# A nanobody against a DUF2442 domain protein

A glycine lay in an exposed strand of the target site, leaving the backbone open between neighbouring threonine, lysine and arginine side chains. The target was a DUF2442 domain-containing protein from a Rhodospirillaceae bacterium, and the binder was a nanobody. All structures and outcomes were computed, with each effect judged by comparing predicted interfaces, and none was measured.

Target: MVKDKIVGTDRRVPEITGLKVIPDYGLAIRLKGGGKATADLSGVVMKFAPFEALRDPDLFAQAEIISHGMAVGWPNGLDYSATSIINVAEAQQSMSGNEFIAWQERVGLSNAEAADALDVNRDTIKNYRRKKEKPVPYAIKISCDAMEKDKSLLLARVHARKPGRPKLASAAKSG

Starting nanobody: QVQLVESGGGLVQPGRSLRLSCAASGYTLSDYTMAWYRQAPGKQRELVASILDEEFIRYADSVKGRFTISRDNGKNTVYLQMNSLKPEDTAVYYCNVQGINYWGQGTQVTVSS

Predicted structure:
């Protein structure tokens, strides 16, 4: 799957080997090793002041691979890193119930712990897992992605301890 | 070390065709975007066409429908078929691995009556 190739599971900086410009303000990239990503940069272009010159679609369309594949650049000297493009692309993807199950397994959370981490009812977690082909809400997807990239966000939610609690299995599952 | 050799330029009349070739040696470049650029006197170098594979092909607006980029990975060669040439296409044409700042001597294309 494209997601497996995009995620930098090793620690090397991603290397762009192919680039296509997509109207309106989109980039499709191919990565060394075969991964692919598509990012809509309209938010960056319209809301990030240093990039306002790229609102000109003729200038945006002149994007080229630069820096040995570590970035995309434009003739006016602006650039955008391969890592940033991948981050935008990943944030713009939906997360299916199947992908939610995989996330929950990777981070090692029970349904109760996932409910606490994501601030939803336990039944809601069960529904995400049951509806394997349906996307979870976007706020849930973003929370899952953030907690995987910065474990402190997850740990801040999961380790609620109660006074007088004996050493139960739930304490053994605390991260 | 990668070596890129451009060929196929020349003087032609408007409306005629030329086929440019770029032979690469040293490494297999099938995983990288190969590109043709051109530079006319007094103008900046511009991307004409680029290719990674069938999914990743780009053309400048000024050449769409007239030029076709292709590659033969078995020969480690990229081609630019230039049809319906116009005087505005007059330039030195360069082949390049996109993202790597290596520029050969180029091949001159002149379109004149």
């Amino acid at each position: 799957m494209v997601k497996d190739k995009i995620v930098g599971t090793d620690r090397r900086v991603p290397e762009i080997t192919g680039l296509k410009v997509i109207p309106d303000y989109g980039l499709a990239i191919r990565l060394k090793g075969g991964g692919k990503a598509t990012a809509d940069l309209s938010g960056v272009v319209m809301k990030f002041a240093p990039f306002e010159a790229l609102r000109d679609p003729d200038l945006f369309a002149q994007a080229e691979i630069i820096s040995h594949g570590m970035a995309v650049g434009w003739p006016n000297g602006l650039d955008y890193s391969a890592t940033s493009i991948i981050n935008v692309a990943e944030a713009q993807q939906s997360m299916s119930g199947n992908e939610f199950i995989a996330w929950q397994e990777r981070v090692g959370l029970s349904n109760a712990e996932a409910a606490d981490a994501l601030d939803v009812n336990r039944d809601t977690i069960k529904n995400y897992r049951r509806k394997k082909e349906k996307p979870v809400p976007y706020a849930i997807k973003i929370s899952c992605d953030a907690m995987e990239k910065d474990k402190s966000l997850l740990l801040a939610r999961v380790h609620a301890r109660k006074p007088g609690r004996p050493k139960l299995a739930s304490a053994a599952k605390s991260g | 070390q990668v070596q890129l050799v451009e060929s196929g330029g020349g003087l032609v009349q408007p409306g005629r065709s030329l086929r440019l070739s770029c032979a690469a040696s040293g490494y297999t470049l099938s995983d990288y975007t190969m590109a043709w650029y051109r530079q006319a006197p007094g103008k900046q170098r511009e991307l004409v066409a680029s290719i990674l594979d069938e999914e990743f092909i780009r053309y400048a607006d000024s050449v769409k429908g007239r030029f076709t980029i292709s590659r033969d990975n078995g020969k480690n060669t990229v081609y630019l078929q230039m049809n319906s040439l116009k005087p505005e296409d007059t330039a030195v044409y360069y082949c390049n691995v996109q993202g790597i700042n290596y520029w050969g001597q180029g091949t001159q294309v002149t379109v004149s009556s």

Numbering runs sequentially along each chain, without an antibody scheme. The nanobody's CDR1 and CDR2 met the target around T17–K20 and R30, while CDR3 met E64–H68. Each variant was built on, and compared with, the incumbent, the best design up to that point.

## 1. F56L

Binder F56, in CDR2, lay across target G18, L19, K20 and A28–R30. With leucine there, computed binding went down sharply, and no reliable pose emerged. Leucine kept the hydrophobic character but probably could not cover this patch as a flat ring did.

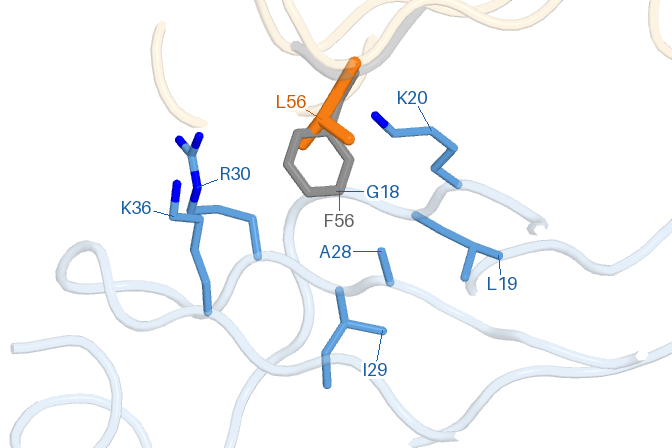
F56L overlaid on the earlier pose near target G18–K20 and A28–R30, with the old side chain gray, the new one orange and target residues blue. Here and below, any dashes link polar atoms that lie close in one sampled model; the text goes by what most predictions agree on, which may be fewer bonds.

## 2. L52Y and R58K

In CDR2, L52 touched target R30, and R58 hydrogen-bonded to the backbone of target A61 and A63. The variant ranked higher and became the incumbent.

Y52 reached T17 and G18 as well as R30, while K58 kept only the bond to A61. Binder D53 and E55 lost their salt bridges to R30, and Y37 its packing against target E64. Broader coverage by the tyrosine may have outweighed these losses, though neither mutation was tested alone.

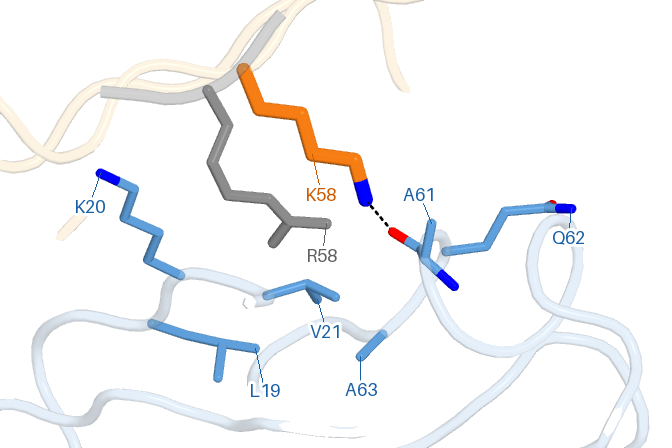
R58K beside target L19–V21 and A61–A63.

## 3. Y52N and F56V

Binder Y52 covered target T17, G18 and R30, next to F56 on the G18–K20 strand. Replacing both sent computed binding far down and left no credible pose. The smaller side chains presumably uncovered the strand, but their separate effects were unknown.

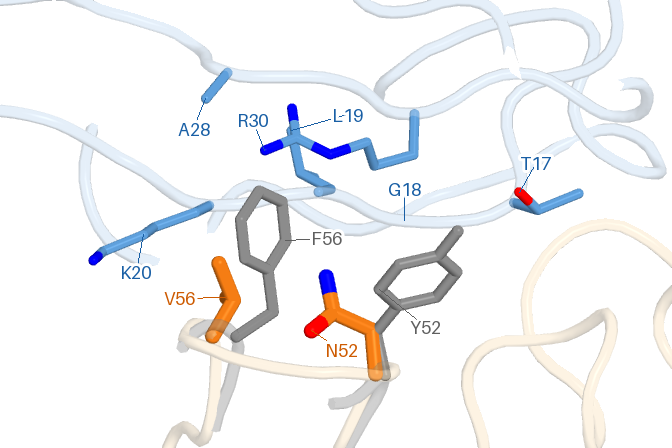
Y52N and F56V overlaid on the earlier pose near target T17–K20, A28 and R30.

## 4. D31L and F56Y

D31, in CDR1, made a backbone hydrogen bond to target T17, and F56 sat against G18–K20, A28 and R30. This variant ranked far lower, without a dependable pose. Leucine could in principle keep a backbone bond, so the tyrosine's added hydroxyl, perhaps crowded or buried without a partner, was the likelier problem.

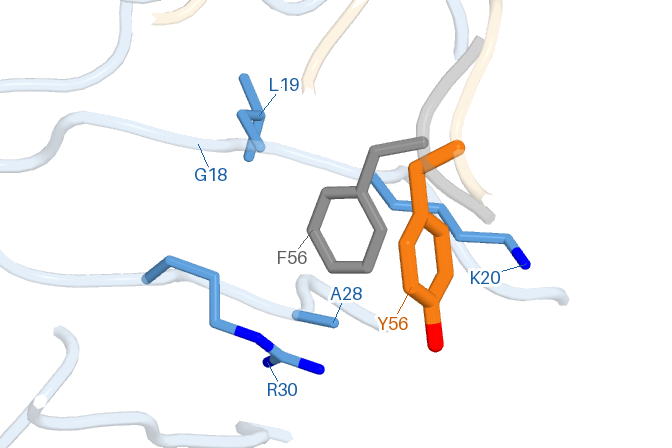
F56Y overlaid on the earlier pose near target G18–K20, A28 and R30.

## 5. T33Q

T33, in CDR1, paired backbone to backbone with target T17 and made a further hydrogen bond to its main chain. Computed binding went up with glutamine, and this variant took over as incumbent, carrying Y52 and K58 forward.

Q33 kept the backbone pairing, contacted target G18 and I65, and hydrogen-bonded to the L19 backbone. Its extra length apparently let it bridge the site's two main strands while giving its amide a partner.

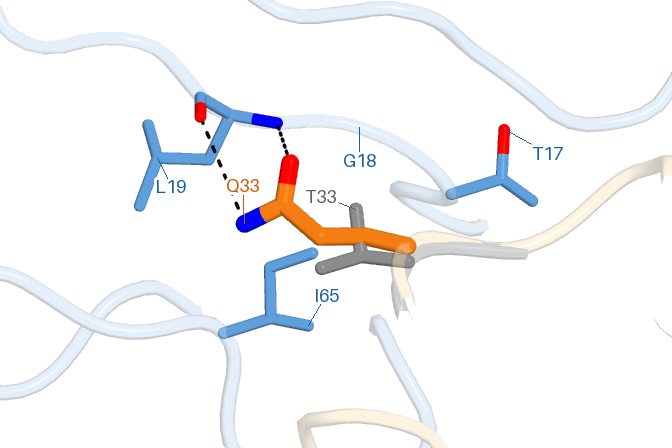
T33Q beside target T17, G18, L19 and I65.

## 6. E55D and F56H

The backbone of binder E55 hydrogen-bonded to target K20, which F56 also touched. The pair of mutations ranked far lower and could not be placed with confidence. Aspartate kept the charge and the backbone, which pointed tentatively to histidine being too small and polar for the phenylalanine's patch.

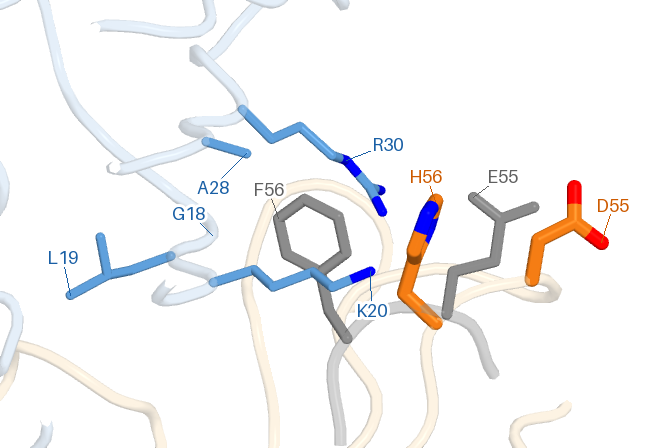
E55D and F56H near target G18–K20, A28 and R30.

## 7. I100G

I100, in CDR3, rested against target H68. Removing its side chain left computed binding essentially level, and the incumbent stayed. G100 only grazed H68, suggesting that the isoleucine's contact had contributed little.

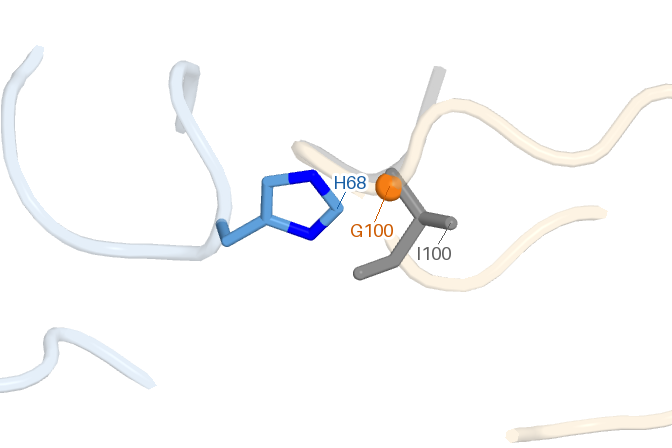
I100G beside target H68.

## 8. Y52E

Binder Y52 lay over target T17, G18 and R30. Glutamate drove computed binding steeply down, with no trustworthy pose. Although an acid might have paired with R30, this surface seemed to need broad, uncharged cover more than an opposite charge.

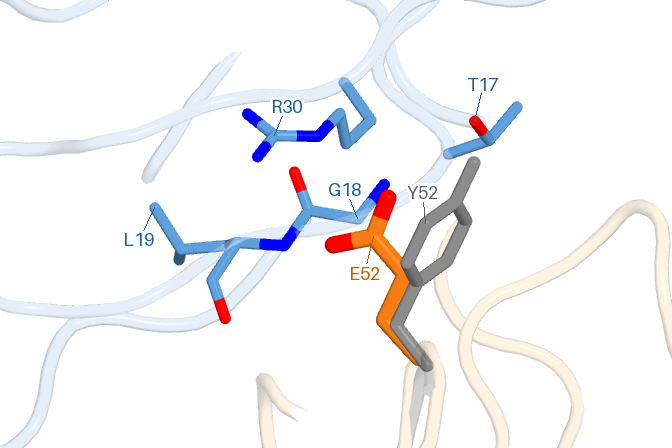
Y52E overlaid on the earlier pose near target T17–L19 and R30.

## 9. D31T and F56Y

Binder D31 reached target T17 through its backbone, and F56 covered the patch around G18 and A28. The variant ranked far lower and yielded no reliable pose. F56Y had now fared poorly beside both a hydrophobic and a polar residue at 31, strengthening the suspicion against the hydroxyl without isolating it.

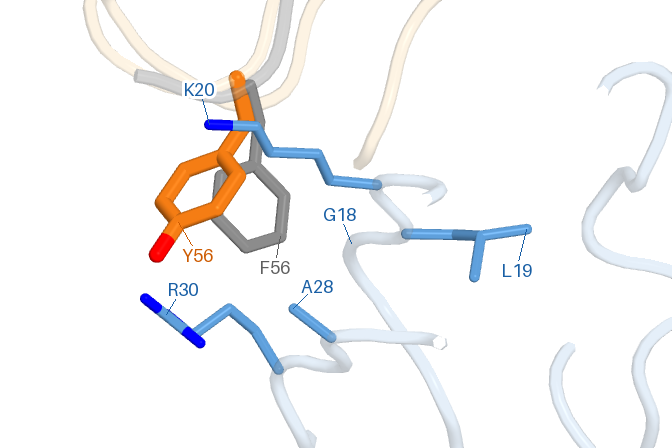
F56Y overlaid on the earlier pose beside target G18–K20, A28 and R30.

## 10. Q33T and Q98K

Binder Q33 bridged target T17–L19 and I65. Q98, in CDR3, lay against target E64 and I65 and hydrogen-bonded to the I65 backbone. Computed binding went down heavily, and the pose became uncertain.

Threonine at 33 had supported a pose earlier, so the reversion alone was unlikely to explain this. Lysine probably could not replace the glutamine's amide, even with the acidic E64 nearby.

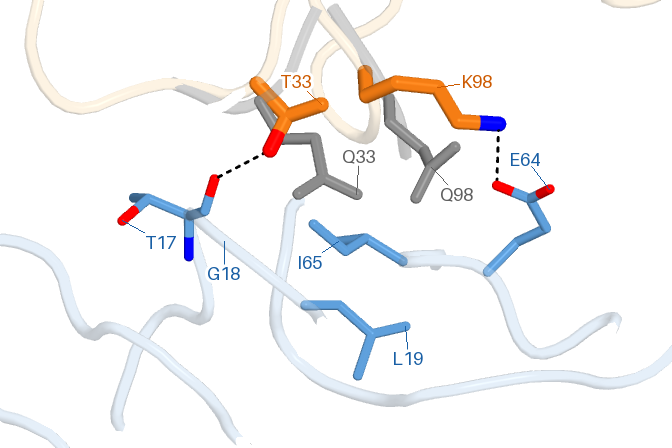
Q33T and Q98K near target T17–L19, E64 and I65.

## 11. Y52R and I100L

Binder Y52 touched target T17, G18 and R30, and I100 touched H68. Mutated together, they ranked far lower, with no convincing pose. Position 100 had tolerated glycine, making arginine the stronger suspect: it removed the ring and would put a positive charge beside R30.

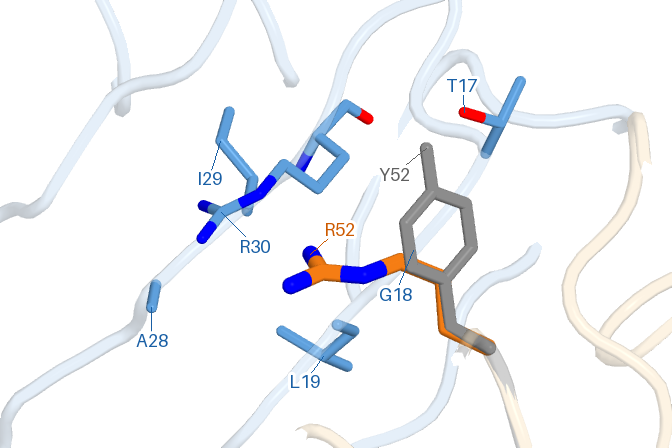
Y52R overlaid on the earlier pose near target T17–L19 and A28–R30.

## 12. Y32S

Y32, in CDR1, leaned on target T17 and hydrogen-bonded to target K32. The serine variant ranked about level and did not displace the incumbent. S32 hardly reached T17, and both the bond to K32 and binder D31's backbone bond to T17 disappeared. These contacts were apparently dispensable.

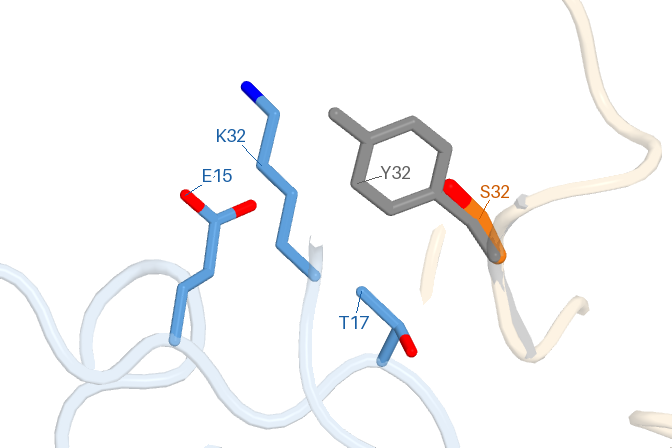
Y32S beside target E15, T17 and K32.

## 13. G99D

G99, in CDR3, formed backbone-to-backbone hydrogen bonds with target I65 and H68. With aspartate, computed binding went down a long way.

A pose remained, but D99 merely rested against H68, without those bonds. Binder Q98 lost its contact with E64 and its bond to I65, shifting to target H68 and the I16 backbone. Binder K58 gained contact with target Q62, and D31 lost its bond to T17. Adding a side chain seemed to have pushed the loop out of its close backbone pairing.

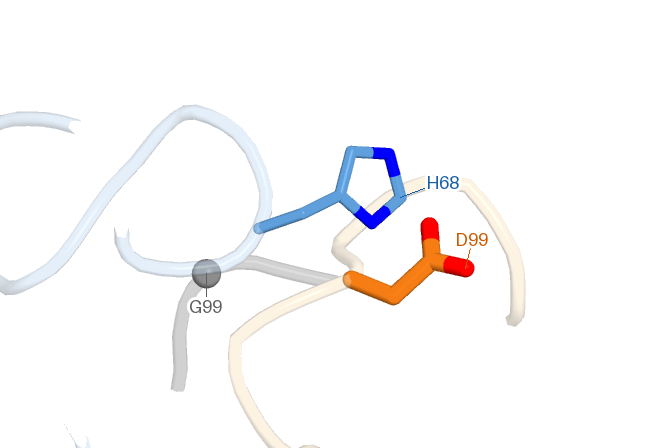
G99D beside target H68, with the previous binder overlaid on the new pose.

## 14. Q98L and G99K

Binder Q98 and G99 together held target E64, I65 and H68, partly through hydrogen bonds to the main chain. This variant ranked far lower and had no dependable pose. Either the lost amide or the added bulk at 99 could have been responsible.

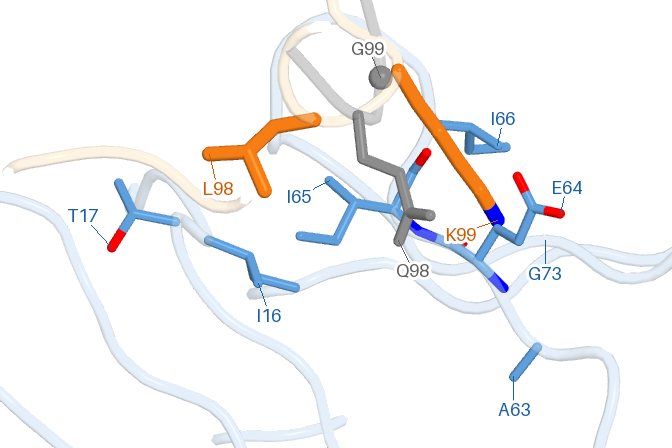
Q98L and G99K overlaid on the earlier pose near target I16, T17 and A63–I66.

## 15. G99Q

Binder G99 paired with the backbone of target I65 and H68. Glutamine took computed binding far down, leaving no credible pose. Since a neutral side chain also fared poorly, the constraint was probably space, or a backbone shape that glycine adopts most easily.

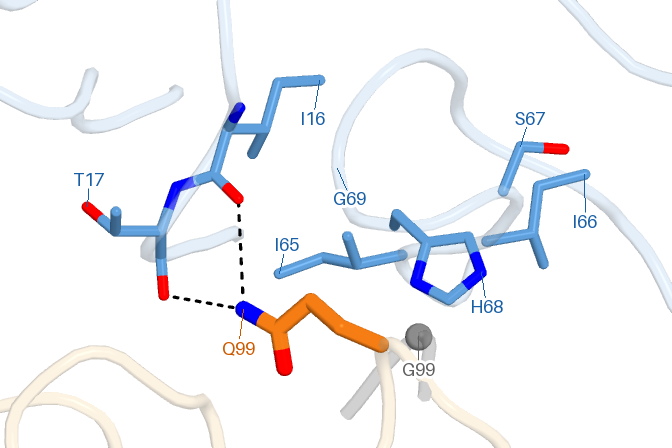
G99Q near target I16, T17 and I65–G69.

## 16. Q98V

Binder Q98 lay along target E64 and I65 and bonded to the I65 backbone. Valine ranked far lower, and no pose could be trusted. Short, branched and nonpolar, it presumably lacked both the reach and the hydrogen bonding of glutamine.

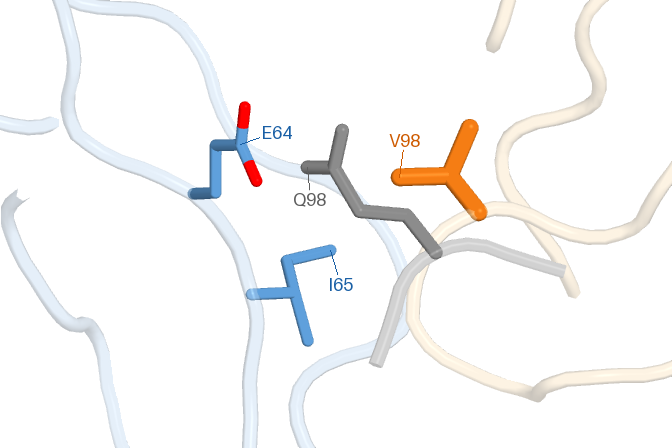
Q98V beside target E64 and I65.

## What the predictions favored

The best design was variant 5, carrying T33Q, L52Y and R58K. It ranked far higher than the start, and its predicted interface was moderately confident.

Final nanobody: QVQLVESGGGLVQPGRSLRLSCAASGYTLSDYQMAWYRQAPGKQRELVASIYDEEFIKYADSVKGRFTISRDNGKNTVYLQMNSLKPEDTAVYYCNVQGINYWGQGTQVTVSS

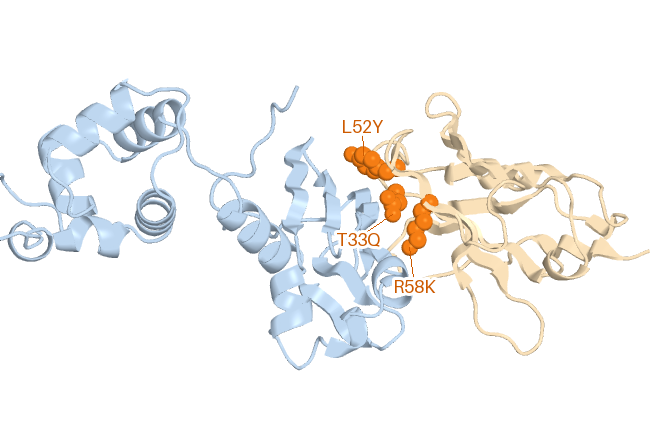
The final complex, with the target pale blue, the binder pale orange and side chains that differ from the start as orange spheres.

The predictions favored aromatic cover around target G18 and R30, with phenylalanine at binder 56 and tyrosine at 52. They favored glutamine at 33, reaching the target's L19 backbone and I65, and glutamine at 98 with glycine at 99 to pair closely with the backbone at target I65 and H68. Lysine at 58 was retained, though its own contribution was unresolved, and the side chains at 32 and 100 could each be trimmed with little effect.

The predictions disfavored charge at 52, any tested replacement at 56 or 98, and a side chain at 99, although several of those mutations were seen only in pairs. Overall, this target appeared to reward flat rings and hydrogen bonds to its backbone more than charges matched to R30 or E64.